Interviewer: What is the target?

Designer: It is SecA, the preprotein translocase, from Echinimonadaceae, possibly just one domain of it. Our 63-residue minibinder sits on a site made mostly of β-strands.

Interviewer: The target sequence is: MKINLCPCGSNLKTKDCCAAIHLSAKLARHPEQLMRARYTAHATKNVAFILASWHPSTRPEDSAAIQQWNDECTWLALNVAQSRKLGSKGLVEFVALYRQGGQLKQHHEVANFKFEKGQWWYVDRTD

The starting binder is: VPKRIGTTVYTPEQERAIVALRDLSERLHAAGRPPRADPEFRRIARRMKRLRVSPHIAEAFAN

How should I read the results?

Designer: Structures and outcomes alike are computed, so each verdict describes a predicted interface, untested by experiment. Each mutant is compared with the parent, the best design so far.

Interviewer: What does H56S do?

Designer: H56, in the binder's third helix, hydrogen-bonds to target N79 and rests against N79, A81 and V95. Serine is predicted to diminish binding. It keeps the hydrogen bond but loses A81, probably because it is too short.

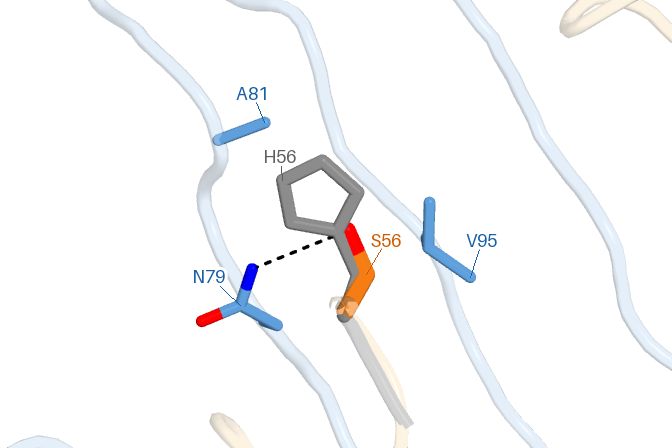
H56S, with the old side chain gray, the new one orange and target N79, A81 and V95 blue. These views use one predicted model apiece and draw its polar contacts as dashes; some don't hold up in repeat predictions, and the text doesn't count them.

Interviewer: And A60V, on the same helix?

Designer: A60 only grazes target A77, L78 and N79. The mutant underperforms badly in silico. Valine presses on A77 and N79, but binder I18 loses target L97 and binder F61 loses A77. The branched side chain may wedge the surfaces apart.

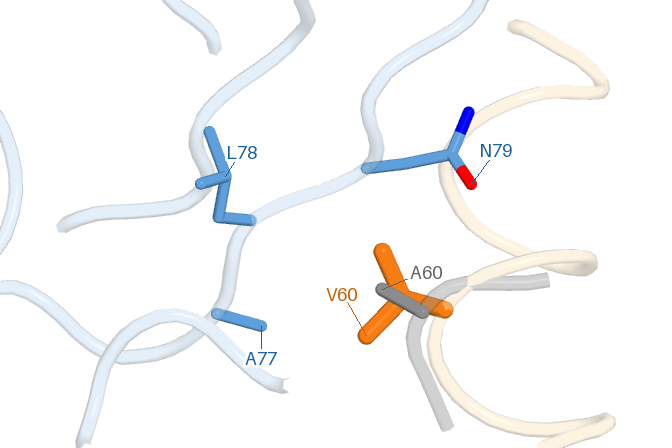
A60V beside target A77, L78 and N79.

Interviewer: What about E15R?

Designer: E15, in the first helix, forms a salt bridge with target R99 and touches L104. Reversing its charge is predicted to be deleterious. Arginine keeps L104 but loses the bridge, and probably repels R99.

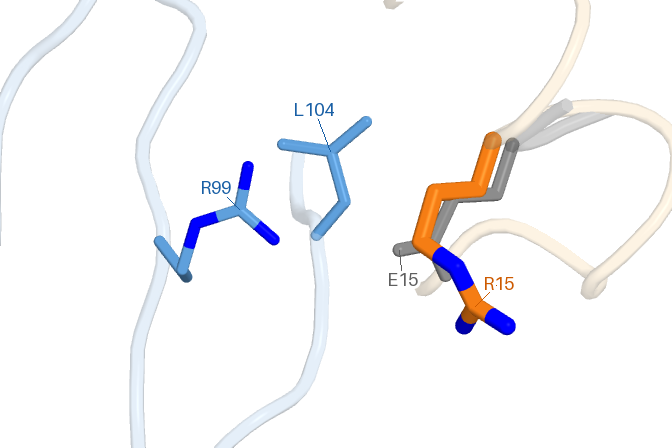
E15R with target R99 and L104.

Interviewer: How does V9L fare?

Designer: V9, on the binder's strand, lies against target Q103 and K105. Leucine underperforms in silico. It keeps only K105, and binder Y10 loses its backbone hydrogen bond to target L104, suggesting disturbed strand pairing.

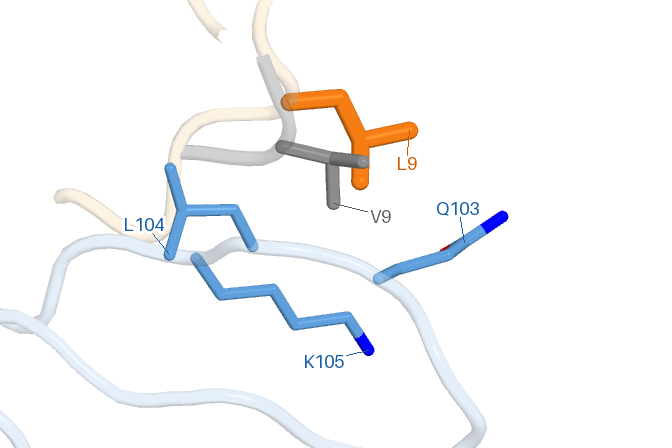
V9L near target Q103, L104 and K105.

Interviewer: And Y10F, just past that strand?

Designer: Y10 contacts target L97, L104, K105 and Q106, hydrogen-bonding to Q106 and the L104 backbone. The edit is predicted to boost binding, so this mutant becomes the parent. Phenylalanine retains the packing, though neither hydrogen bond appears in this model. The leucine-rich patch may prefer a ring without a polar hydroxyl.

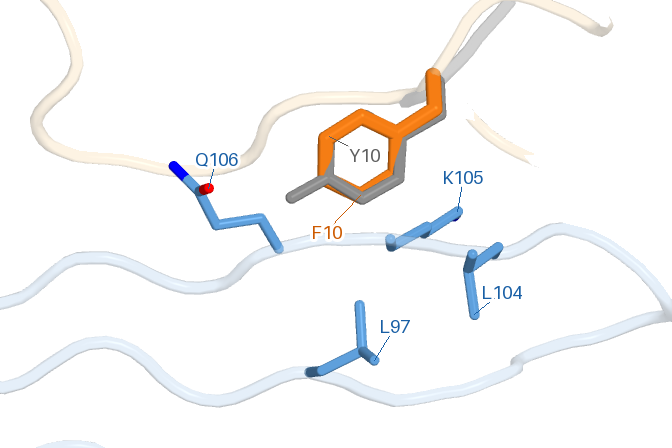
Y10F with target L97, L104, K105 and Q106.

Interviewer: What happens with I5L?

Designer: I5, in the loop before the strand, leans on target H108. Leucine outperforms it in silico and is carried forward with F10. It also touches H108, while binder V9 picks up target Q103. Its different branching may help the strand settle, but the contacts say little.

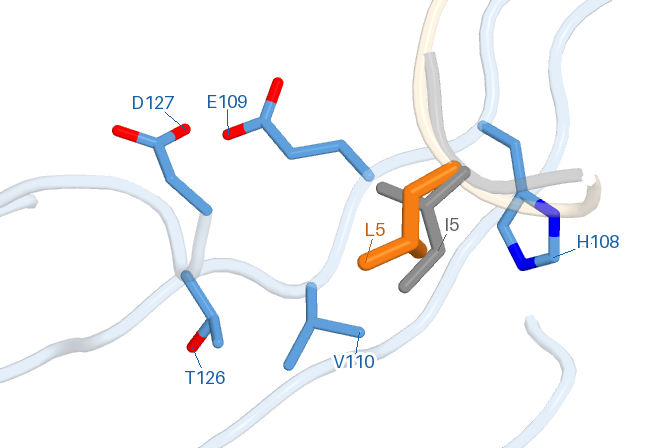
I5L near target H108, E109 and V110.

Interviewer: What about E15Y and H56L together?

Designer: Binder E15 pairs with target R99 and touches L104, while binder H56 meets target N79, A81 and V95. The combination is predicted to diminish binding sharply. Tyrosine keeps L104 without the salt bridge. Leucine keeps A81 and V95 but holds N79 only through a backbone hydrogen bond. Either lost polar side-chain interaction could contribute.

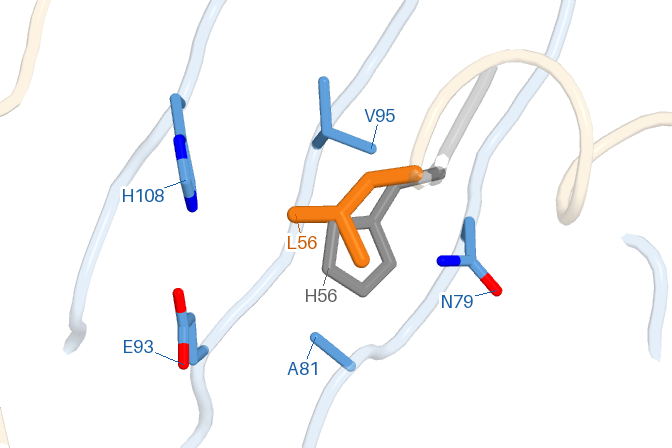
H56L among target N79, A81 and V95.

Interviewer: And N63A?

Designer: N63, at the binder's C-terminus, just brushes target K2 and N11. Alanine is predicted to be neutral, so the parent stays. It only skims N11, and there was probably little to lose.

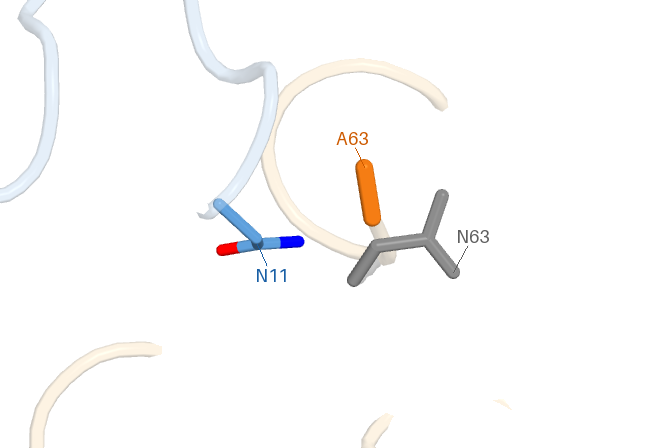
N63A near target N11.

Interviewer: What does T7Q do?

Designer: T7, on the strand, sits against target K105. This mutant underperforms in silico. Glutamine hydrogen-bonds to target Y98 instead, while binder T8 and V9 lose some packing and F10 loses the backbone bond to target L104 that this parent has. Reaching the new partner may pull the strand askew.

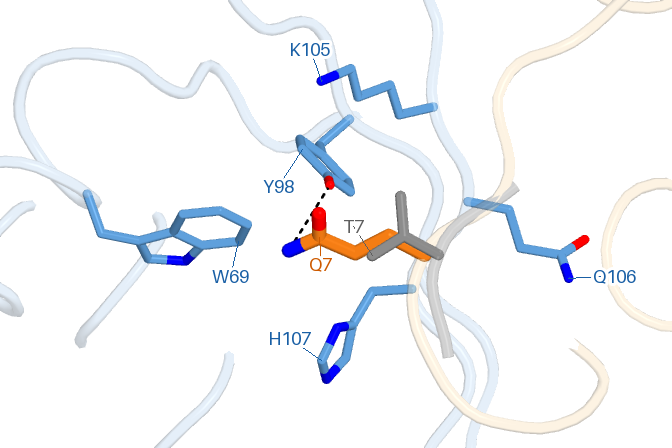
T7Q with target Y98, K105, Q106 and H107.

Interviewer: How about R4L with I18F?

Designer: Binder loop residue R4 forms a salt bridge with target E93 and meets H108 through packing and a backbone hydrogen bond. I18, in the first helix, touches target L97 and L104. The pair is predicted to be deleterious. L4 retains only the backbone bond, while F18 keeps both leucines. Binder F10 loses target K105, perhaps through crowding, but the edits' effects cannot be separated.

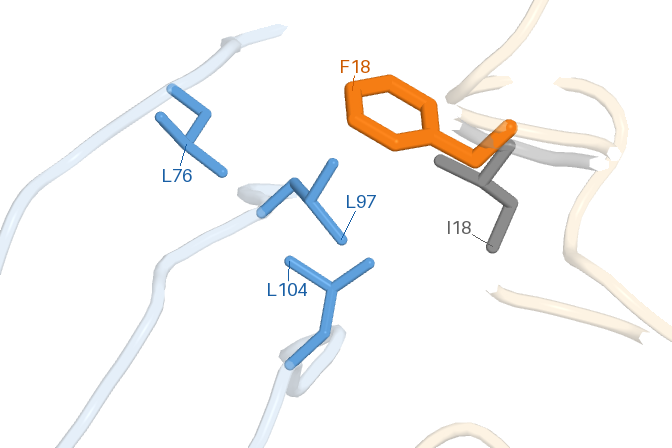
I18F beside target L76, L97 and L104.

Interviewer: And R4K alone?

Designer: R4 again starts with target E93 and H108 as partners. The mutant performs about like the parent in silico and is not kept. Lysine loses the salt bridge and scarcely reaches H108, suggesting that this bridge is dispensable.

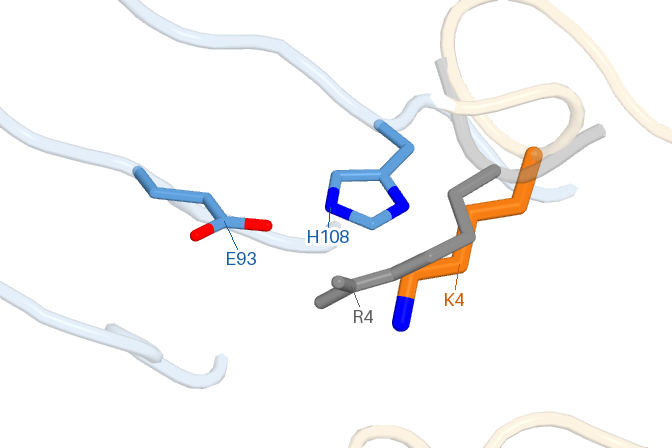
R4K with target E93 and H108.

Interviewer: What comes of S54R?

Designer: S54, in a binder loop, lightly touches target Q106. Arginine is predicted to be strongly deleterious. It packs against and hydrogen-bonds to target H108, but binder R4 loses its backbone bond there, as does F10 with target L104. The long side chain may displace the binder's paired segment.

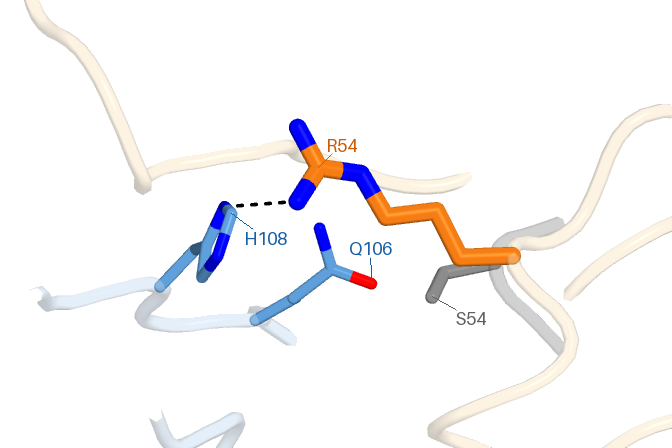
S54R near target Q106 and H108.

Interviewer: And L5Y combined with V9G?

Designer: Binder L5 contacts target H108, and binder V9 contacts target Q103 and K105. Together the edits are predicted to diminish binding. Tyrosine adds target V110, glycine makes only faint contact, and the backbone bonds from binder R4 and F10 disappear. Glycine may loosen the strand, though tyrosine could also shift it.

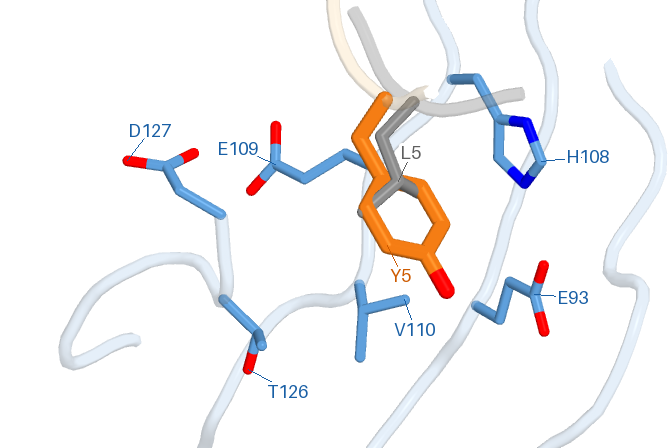
L5Y with target H108, E109 and V110.

Interviewer: What about N63H?

Designer: N63 has only its glancing contacts with target K2 and N11. Predicted binding is essentially unchanged, and the parent stands. Histidine hydrogen-bonds to target N79 while binder H56 stops packing there, possibly an even trade.

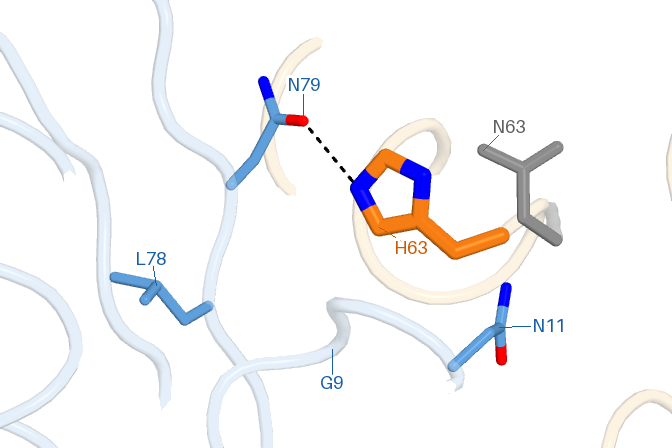
N63H near target G9, N11, L78 and N79.

Interviewer: How does T7F fare?

Designer: It replaces the threonine lying against target K105, and underperforms by a wide margin in silico. The ring hardly reaches target Q106, binder R4 and L5 lose contacts with target H108, and binder V9 loses target Q103. Taken with glutamine, this suggests that larger side chains fit poorly here.

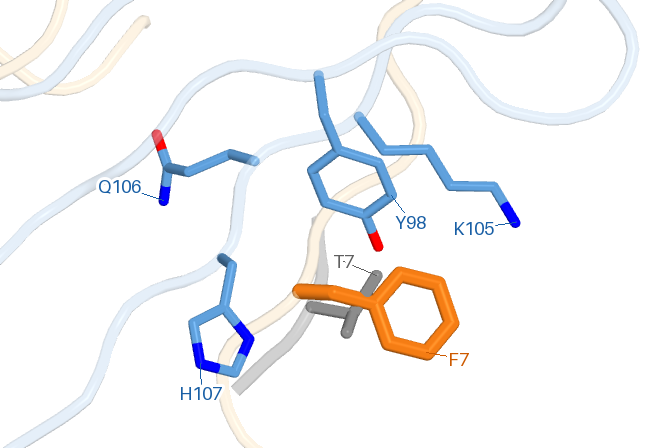
T7F beside target Y98, K105, Q106 and H107.

Interviewer: And N63E?

Designer: This again changes the asparagine that skims target K2 and N11. It is predicted to be neutral and is left behind. Glutamate hydrogen-bonds to target N79, but binder T8 and I57 stop packing against target Q106, which may cancel any gain.

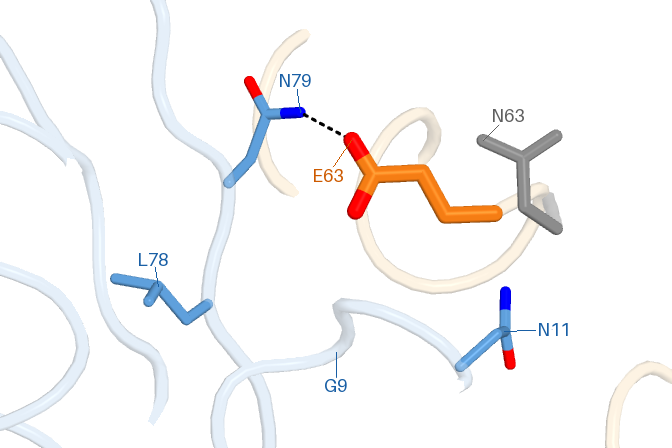
N63E with target G9, N11, L78 and N79.

Interviewer: What does F10L do?

Designer: F10 covers target L97, L104, K105 and Q106, with a backbone bond to L104. Leucine roughly matches it in silico, so phenylalanine stays. Of those contacts only L97 goes, and new hydrogen bonds appear elsewhere. A nonpolar side chain seems sufficient, aromatic or not.

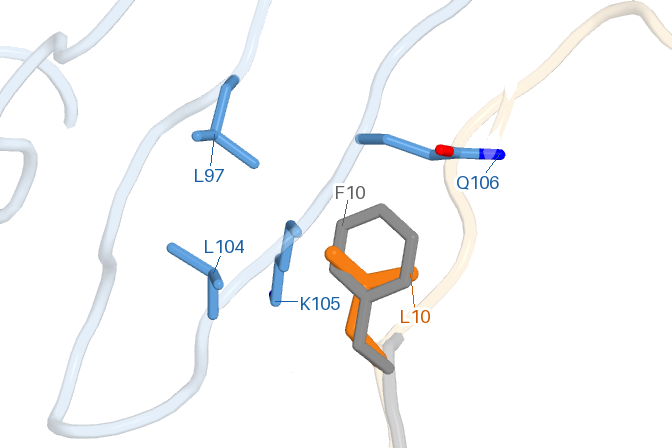
F10L among target L97, L104, K105 and Q106.

Interviewer: What about A30T with F61L?

Designer: A30, in the first helix, has no lasting target contact. F61, in the third, rests on target A77 and L97. The pair is predicted to be beneficial, and both edits are kept. T30 grazes target M1, and L61 only brushes A77 and L97. Meanwhile binder R22, A60 and N63 gain packing against target L76, A77 and G9, respectively. The smaller leucine may let the helices settle closer, but neither edit can be credited alone.

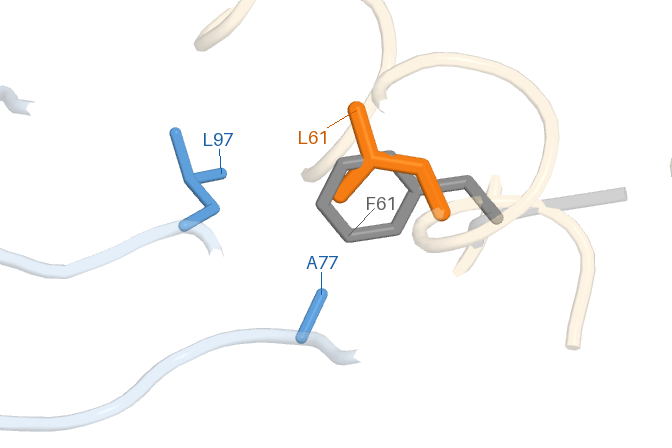
F61L beside target A77 and L97.

Interviewer: Which design comes out best overall?

Designer: The one carrying I5L, Y10F, A30T and F61L. It far outperforms the start in silico, and its interface is predicted with confidence.

Its sequence is: VPKRLGTTVFTPEQERAIVALRDLSERLHTAGRPPRADPEFRRIARRMKRLRVSPHIAEALAN

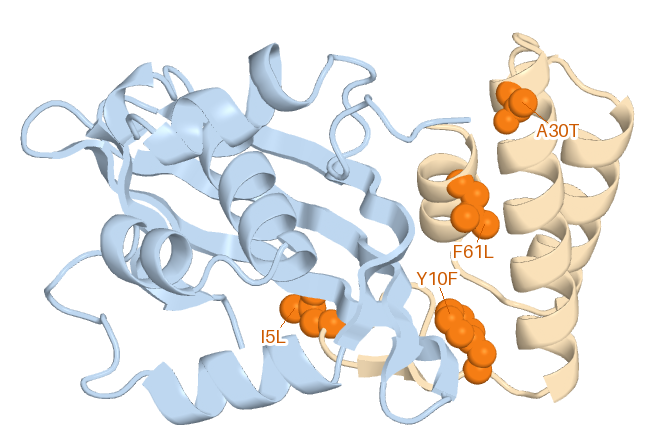
The final complex, with the target pale blue, the binder pale orange and the side chains changed by I5L, Y10F, A30T and F61L as orange spheres.

Interviewer: So what does this target want from a binder?

Designer: The predictions favor undisturbed strand pairing, with the backbones of binder G6, T8 and F10 bonded to target H108, Q106 and L104. Along that stretch of the binder, they favor leucine at 5 and small, β-branched threonine and valine at 7 and 9.

Target L97 and L104 suit nonpolar cover, supplied by phenylalanine or leucine at binder position 10 together with I18 and I57. Glutamate at binder position 15 complements target R99. On the binder's third helix, the models prefer histidine at 56, which both packs and hydrogen-bonds, and a small alanine at 60. Leucine at 61 is supported only in company with T30. Binder position 63 is tolerant, and 4 accepts lysine.

The predictions argue against extra bulk at binder positions 7 and 60, and against arginine at 15 or 54. They also disfavor gaining a side-chain contact at the cost of the backbone hydrogen bonds along the strand.